# Shaping a minibinder for a family 9 glycosyltransferase

The target is a glycosyltransferase family 9 protein from the Bacteroidota/Chlorobiota group. Its site is a largely hydrophobic helix face near the N-terminus, together with nearby loops bearing phenylalanines.

Target sequence: MFEETRRTIGIAIARLFLGRKDAAPVTFSTLFTSARTALVIIPENQQHRTVVLPALQQLQNKFQGNRLTIIVNETFRELAGPFSRSTVVPVAKDHLNFFFLPKRSFFHRVLNQRYDVVVDLNLTLVPTGAYFARSVNAPLKVGFSQEHADAFYNFQFAAAPNRNPKMRYEQLLRTLSMF

The starting binder, 94 residues long, meets this site with two helices: MSEEEEIYRAIVRLERELDIIEKLIELLKKDVKKIEEMRKKHKQKKKEGGGSGDSEAAALAQMLEIFKKLIEALIKKRDRVRARLRRLRRRLRR

Predicted structure:
């Protein structure tokens, strides 16, 4: 009941009430290429989940030795099964509040850890992506360009119009590799 | 960055936050009215003997309480942002 409104409110709450945890690095020339630890957020959209796998593979290859943390909806946890060398953090329905924001008590380890980069693979702004992008300690926070995204990401990737999701993920990873 | 540039950037950020807060308060007030209308319809159906969903009545009451508490929190934040903006604007005039 009121699900879309509750999601919109959740994103606004993340913007208005969550403290921004970002370091302000002096240089940006090698932020991604020199990064050693990463947190990645798997898209909620069912149609995007399988096309994201090559990007996830590339991220695991870069962030080896359990240096990649994968945030994934519990109902799609099997997607992370091939990524056994990464830390998988499932998000269950009862881990979320009325506005679809993660409850802090379930994610203390992620929230208290510092990462070099956060990558939100959601193609649209969603409460879980907004929450972790805002709340996780990292100097580089990557997401897709869209209205209001600047509150959550300091690196916004703009894909050309009419590109399918697979191509958008391929271009994102290609662009990040240039850093 | 100069002190004046830092104050100006803070003013712009707070003005954007204030706009979002005010729009969200209005959206929530509309939702509260909708929930109140849904509660009226549920009470009407109960009088006509058409249904007796105690769980629906409880869900609507819980949702109404959550939205009203959020409106209260947003009003408090709105007032704090307004006060901060007034102080920053005075500092730029000096």
């Amino acid at each position: 009941m009121f699900e879309e409104t509750r999601r919109t409110i959740g994103i606004a709450i993340a913007r208005l009430f969550l403290g921004r945890k970002d370091a302000a690095p002096v240089t940006f020339s090698t932020l991604f290429t020199s990064a050693r630890t990463a947190l990645v957020i798997i898209p909620e959209n069912q149609q995007h989940r399988t096309v994201v796998l090559p990007a996830l593979q590339q991220l695991q290859n870069k962030f080896q030795g359990n240096r990649l943390t994968i945030i994934v909806n519990e109902t799609f946890r099997e997607l992370a099964g091939p990524f056994s060398r990464s830390t998988v953090v499932p998000v269950a329905k009862d881990h979320l509040n009325f506005f679809f924001l993660p409850k802090r008590s379930f994610f203390h380890r992620v929230l208290n850890q510092r990462y070099d980069v956060v990558v939100d693979l959601n193609l649209t702004l969603v409460p879980t992506g907004a929450y972790f992008a805002r709340s996780v300690n990292a100097p580089l926070k990557v997401g897709f360009s869209q209205e209001h995204a600047d509150a959550f990401y300091n690196f916004q990737f703009a894909a050309a119009p009419n590109r399918n999701p697979k191509m958008r993920y391929e271009q994102l990873l290609r662009t990040l590799s240039m850093f | 960055m100069s002190e004046e540039e830092e104050i100006y950037r803070a003013i712009v950020r707070l003005e954007r936050e204030l706009d979002i807060i005010e729009k969200l308060i209005e959206l929530l007030k509309k939702d509260v009215k909708k929930i109140e209308e849904m509660r009226k319809k549920h009470k009407q159906k109960k009088k006509e003997g058409g249904g007796s969903g105690d769980s629906e009545a409880a869900a609507l009451a819980q949702m109404l309480e959550i939205f009203k508490k959020l409106i209260e929190a947003l009003i408090k934040k709105r007032d704090r942002v307004r006060a901060r903006l007034r102080r920053l604007r005075r500092r730029l005039r000096r």

All structures and outcomes here come from a model, so they are plausible predictions that no experiment has checked. Each variant is built on the current lead, the best design so far, and compared with it. Replacements are always in the binder.

## 1. Arg16Gln/Ile21Met/Leu28Phe

What happens when three helix 1 residues change together?

Result: The variant comes out far behind in the prediction. In the current lead, Arg16 pairs with target Asp150, Ile21 rests on target Leu16, and Leu28 on target Ile9. The variant has no reliable placement, and the loss cannot be assigned to one replacement.

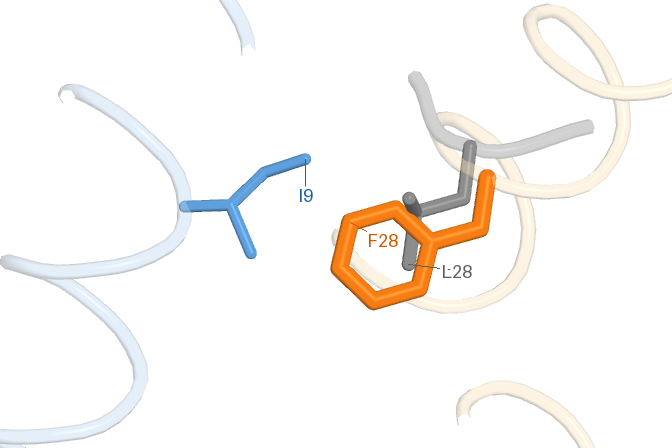
Leu28Phe beside target Ile9, with the old side chain gray, the new one orange and target residues blue. Only one of the repeated predictions is pictured each time, with dashes for its possible hydrogen bonds; the text counts only contacts that most of the models share.

## 2. Glu17His/Leu28Phe/Ala73Ile

How does Leu28Phe fare with different partners?

Result: It again falls far behind. Glu17 originally lies against target Leu16 and Ala73 grazes target Phe17, but the variant finds no convincing binding position. Crowding at target Ile9 by the shared Phe28 is possible, though unproven.

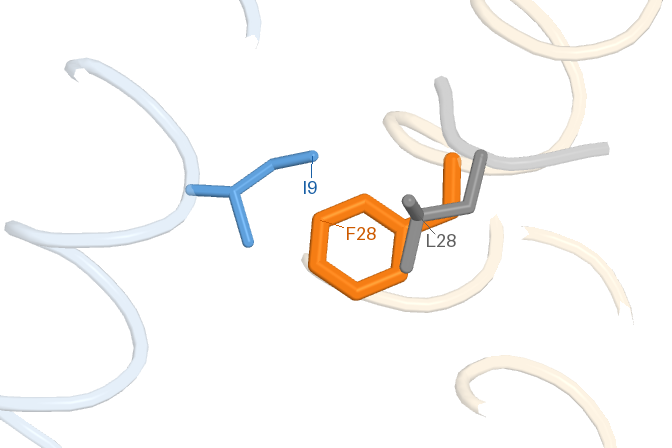
Leu28Phe next to target Ile9.

## 3. Arg16Ile

What does a hydrophobic side chain do at this helix 1 position?

Result: The prediction is about level. Arginine forms a salt bridge with target Asp150 but sits near the like-charged target Arg15, which isoleucine only brushes. Losing an attraction and a repulsion together may cancel out.

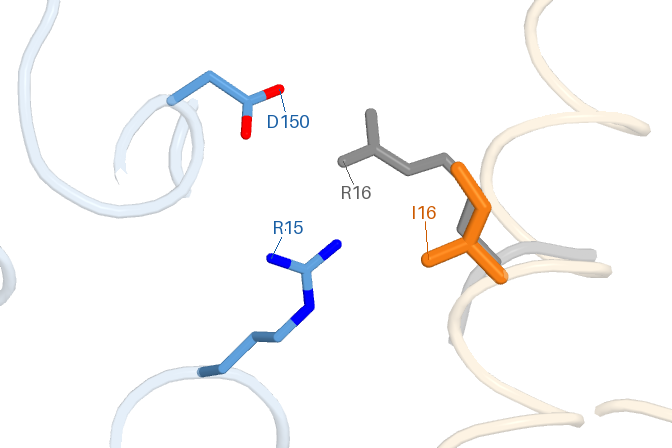
Arg16Ile with target Arg15 and Asp150.

## 4. Glu17Pro/Leu27Phe/Leu28Glu

Can helix 1 take a proline, a ring and a relocated acid?

Result: This variant comes out behind. Pro17 keeps little of the contact with target Leu16, Phe27 loses a faint touch on target Thr5, and Glu28 still meets target Ile9. Binder Leu70 also leaves target Ile13, and binder Lys77 loses its hydrogen bond to the target Leu16 backbone. Proline disrupts helices and charge suits hydrophobic surfaces poorly, so either could contribute.

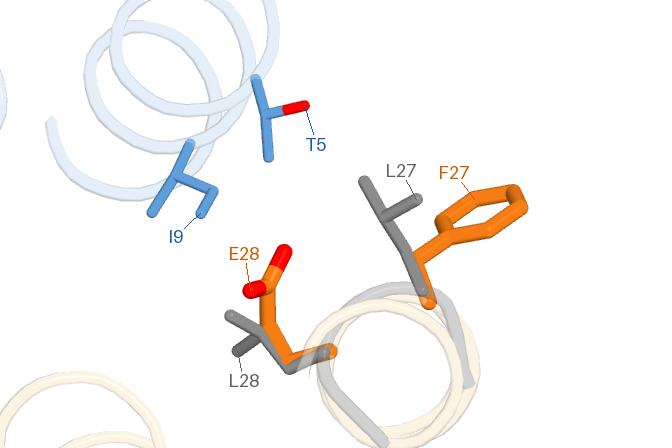
Leu28Glu and Leu27Phe with target Thr5 and Ile9.

## 5. Arg16Gln

What about glutamine alone at position 16?

Result: The variant ties, roughly, with the current lead. Like isoleucine, glutamine gives up the salt bridge to target Asp150 and just skims target Arg15. This suggests that variant 1 suffers from its other replacements or from the combination.

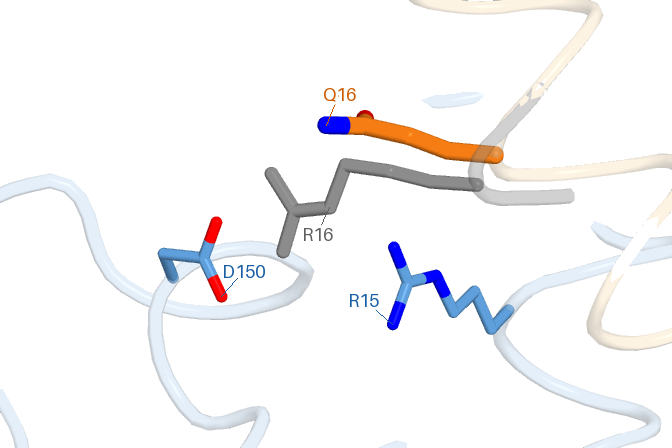
Arg16Gln with target Arg15 and Asp150.

## 6. Phe67Leu

What follows from trading a helix 2 ring for leucine?

Result: The prediction puts it behind. Phenylalanine touches both Phe98 and Phe99 of the target, whereas leucine reaches only Phe99. Binder Met63 also loses target Met1, and binder Arg16 loses its charged neighbours. The broad ring probably helps seat the helix on this aromatic pair.

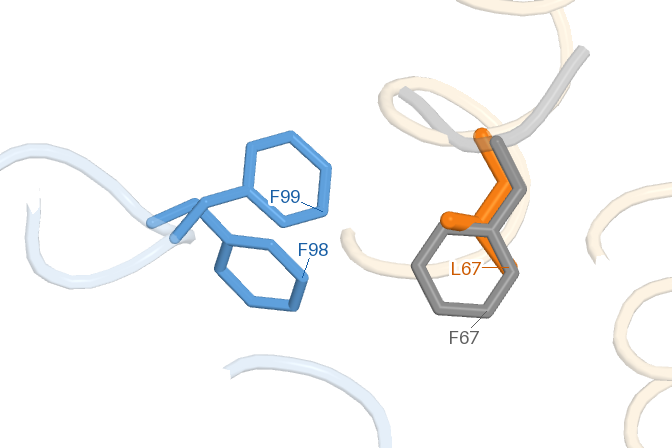
Phe67Leu with target Phe98 and Phe99.

## 7. Asp31Phe

How does a ring compare with an acid late in helix 1?

Result: The variant comes out ahead and becomes the current lead. Aspartate hardly reaches target Phe2 and Thr5, while phenylalanine lies against both, plausibly covering nonpolar surface that a charge suits badly. Binder Ala73 gains target Phe17, although binder Ile35 and Met38 loosen from target Phe2.

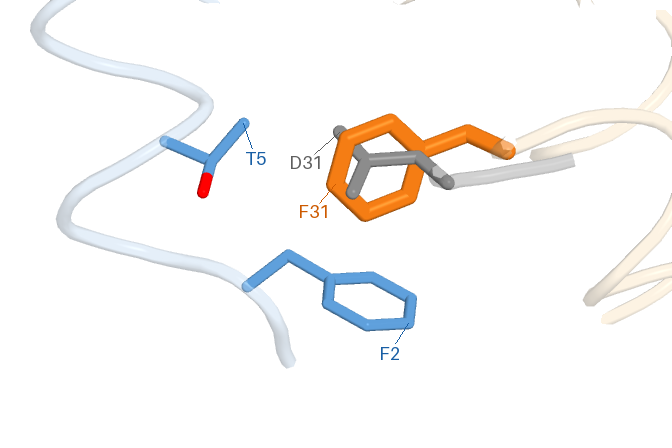
Asp31Phe with target Phe2 and Thr5.

## 8. Glu17Leu/Leu60Tyr/Phe67Tyr

What do a leucine in helix 1 and two tyrosines in helix 2 bring?

Result: They leave the design far behind. Beforehand, Glu17 touches target Leu16, Leu60 has no stable partner, and Phe67 meets target Phe98 and Phe99. Afterwards, the model cannot place the binder with confidence. Burying a hydroxyl at position 67 could be costly, but that replacement is not isolated.

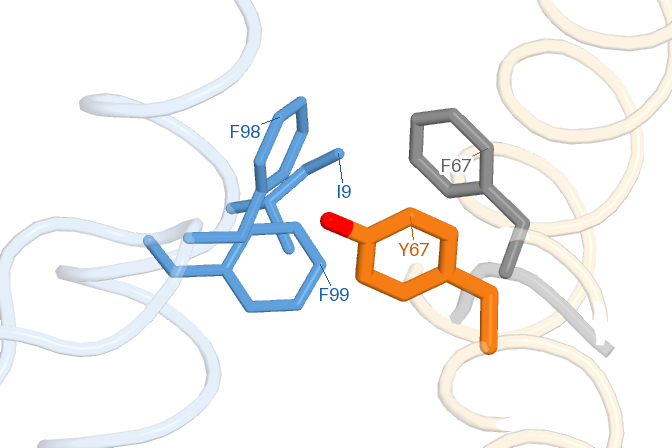
Phe67Tyr with target Ile9, Phe98 and Phe99.

## 9. Leu74Thr

What is the effect of a smaller, more polar residue in helix 2?

Result: This one finishes ahead, and Thr74 joins Phe31 in the current lead. Leucine presses on target Phe17, while threonine scarcely touches it, and binder Ala73 loses that contact too. Meanwhile binder Leu24, Leu27 and Met38 gain target Ala12, Ile9 and Phe2, respectively. Less bulk here may let helix 1 settle more closely.

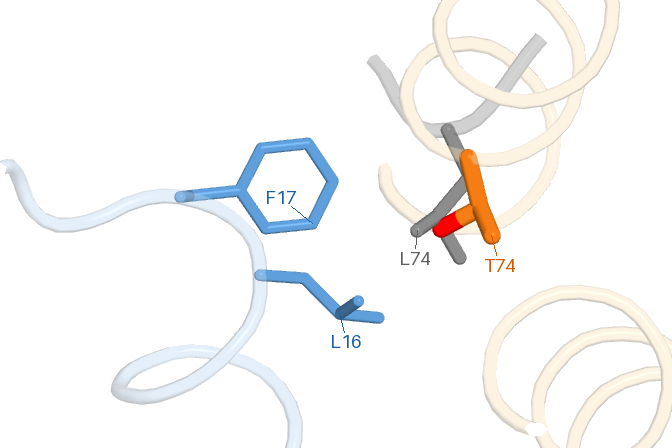
Leu74Thr with target Leu16 and Phe17.

## 10. Ile35Tyr

How does tyrosine do one helical turn beyond Phe31?

Result: It comes out far behind. Isoleucine only grazes target Phe2, whereas tyrosine packs against it and hydrogen-bonds to target Thr5. However, binder Phe31 shifts from target Phe2 to Ile9, and binder Leu24 loses target Ile9 and Ala12. The new contacts seem to displace more useful ones.

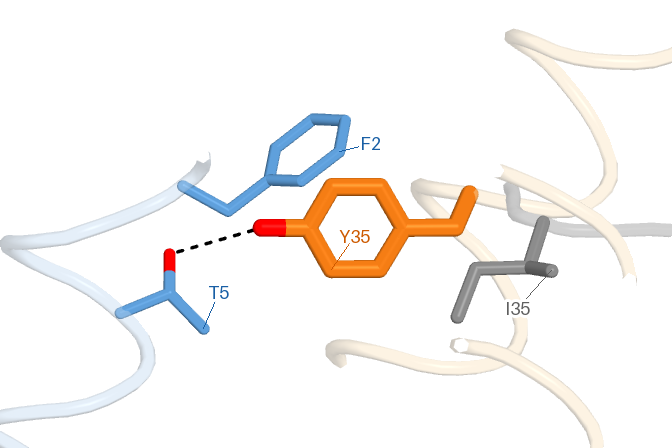
Ile35Tyr with target Phe2 and Thr5.

## 11. Lys77Arg

Does it matter which positive residue occupies this helix 2 position?

Result: Arginine lands far behind in the prediction. It keeps lysine's hydrogen bond to the target Leu16 backbone and its contact with target Phe17, and adds packing on target Leu16. These contacts do not explain the drop.

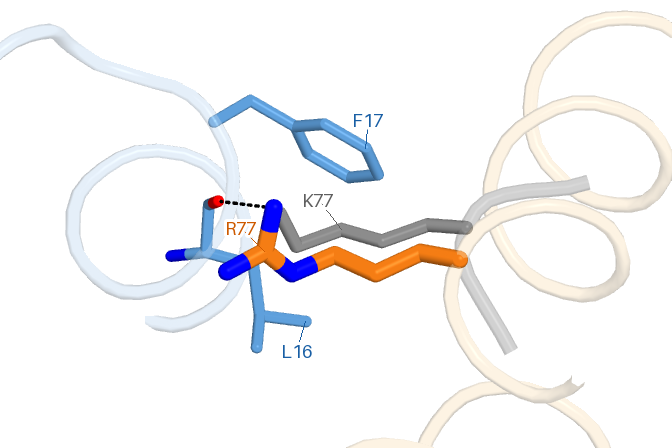
Lys77Arg with target Leu16 and Phe17.

## 12. Ser52Ala

What does removing a hydroxyl from the binder's loop do?

Result: The two designs come out about even, so the current lead stays. Neither side chain has a lasting contact with the target, though binder Ala73 regains target Phe17.

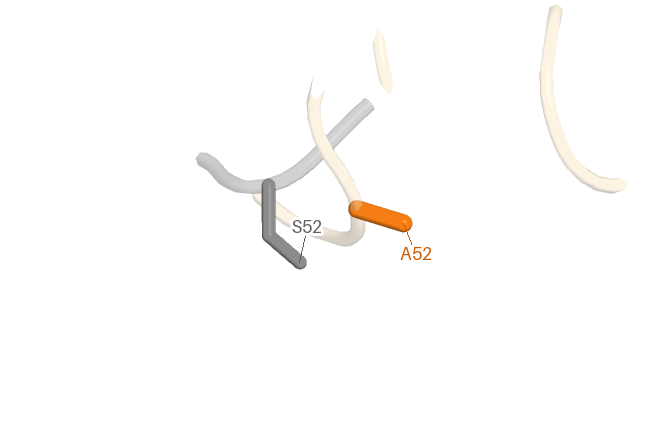
Ser52Ala, with no target residue near enough to draw.

## 13. Glu17Tyr/Ile21Val/Leu28Asn

How does helix 1 respond to one larger, one smaller and one more polar residue?

Result: The variant trails far behind. Glu17 and Ile21 normally flank target Leu16 and Leu28 covers target Ile9, but no dependable complex emerges. Asparagine is a poor chemical match for isoleucine, although any of the three could be responsible.

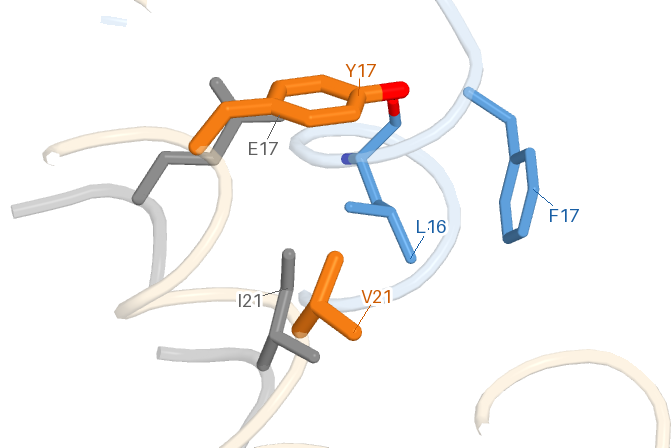
Glu17Tyr and Ile21Val with target Leu16 and Phe17.

## 14. Arg16Glu/Ile21Ala/Ser52Ala

What comes of a charge reversal combined with two alanines?

Result: The variant comes out ahead, and all three replacements enter the current lead. Arg16 by now only brushes target Arg15 and Asp150, whereas Glu16 forms a salt bridge with target Arg15. Ala21 keeps isoleucine's contact with target Leu16, Ala52 stays clear of the target, and binder Lys77 loses its backbone hydrogen bond. Since Ser52Ala alone changes little, the gain probably comes from the charge pair, the smaller residue 21, or both.

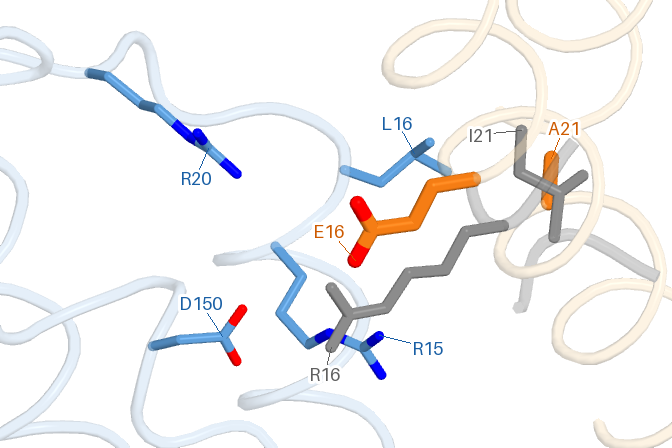
Arg16Glu and Ile21Ala with target Arg15, Leu16, Arg20 and Asp150.

## 15. Glu17Leu/Ile20Asp/Leu28Tyr

What if helix 1 moves an acid from position 17 to 20 and gains a ring?

Result: The prediction places it far behind. In the current lead, Glu17 meets target Leu16, Ile20 meets target Arg15 and Leu16, and Leu28 meets target Ile9. The variant's position is too uncertain to read contacts from. Asp20 might pair with arginine, but would sacrifice hydrophobic packing, and its own effect is unknown.

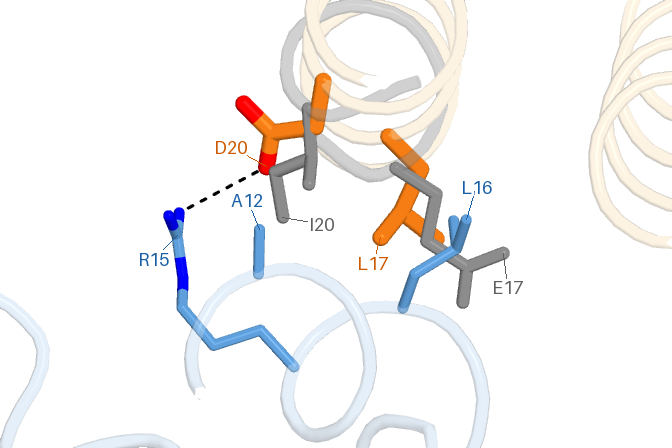
Ile20Asp and Glu17Leu with target Ala12, Arg15 and Leu16.

## 16. Ile35Tyr

How does this replacement fare in the updated lead?

Result: It comes out behind, by less than before. Tyrosine again turns a light touch on target Phe2 into packing, but binder Leu28 loses target Ile9, and binder Met38 and Met63 lose target Met1. In both settings, the large ring appears to disturb the surrounding fit.

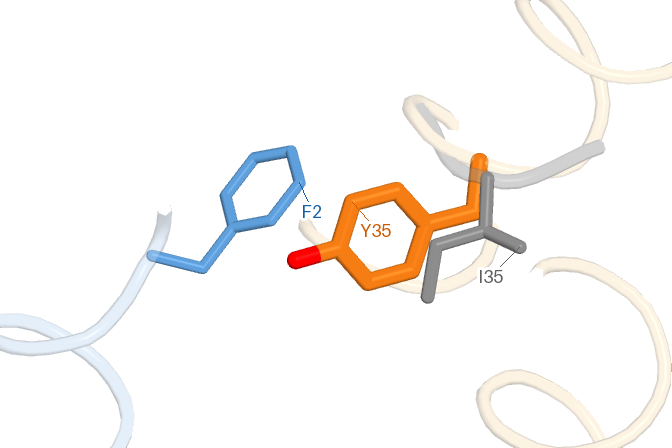
Ile35Tyr beside target Phe2.

## 17. Leu24Glu

What does an acid do midway along helix 1?

Result: This variant ends up far behind. Leucine nestles against target Ile9 and Ala12, while the glutamate design has no trustworthy placement. The likely reason is the cost of burying a charge against nonpolar side chains.

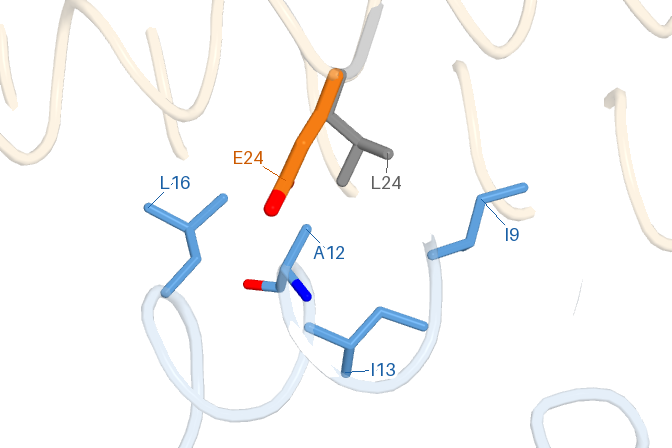
Leu24Glu, laid onto the earlier design's pose, with target Ile9, Ala12, Ile13 and Leu16.

## What the target wants

The best design is variant 14, which carries Arg16Glu/Ile21Ala/Asp31Phe/Ser52Ala/Leu74Thr. It comes out far ahead of the start in the prediction, with a confidently modelled interface.

Final sequence: MSEEEEIYRAIVRLEEELDIAEKLIELLKKFVKKIEEMRKKHKQKKKEGGGAGDSEAAALAQMLEIFKKLIEATIKKRDRVRARLRRLRRRLRR

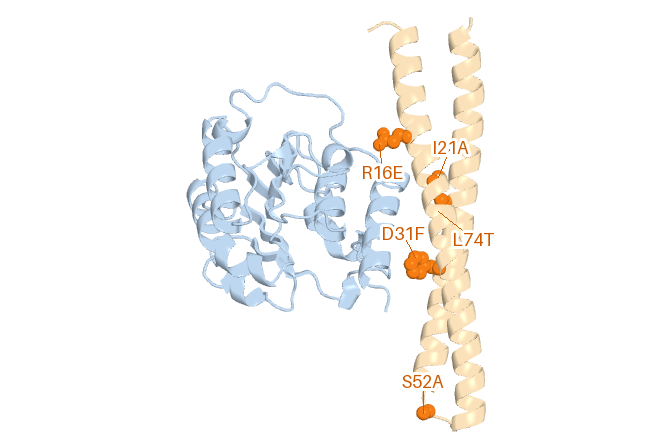
The final complex, with the target pale blue, the binder pale orange and the side chains that differ from the start as orange spheres.

The predictions favor a continuous hydrophobic face. On binder helix 1, Ile20 meets target Arg15 and Leu16, Leu24 and Leu28 cover target Ile9, and Phe31, Lys34 and Met38 gather around target Phe2. On helix 2, Leu60 and Met63 reach target Met1, while Met63, Ile66, Phe67 and Leu70 share target Phe98 and Phe99. Phenylalanine is favored over aspartate at 31 and over leucine at 67.

Toward the other end, the predictions favor threonine over leucine at 74 and lysine over arginine at 77, both near target Phe17. They also favor Glu16, opposite target Arg15, in combination with a small Ala21.

They argue against an acid at 24 and tyrosine at 35. Every variant altering Glu17 or Leu28 also falls behind, so keeping both is prudent, although neither is ever changed alone.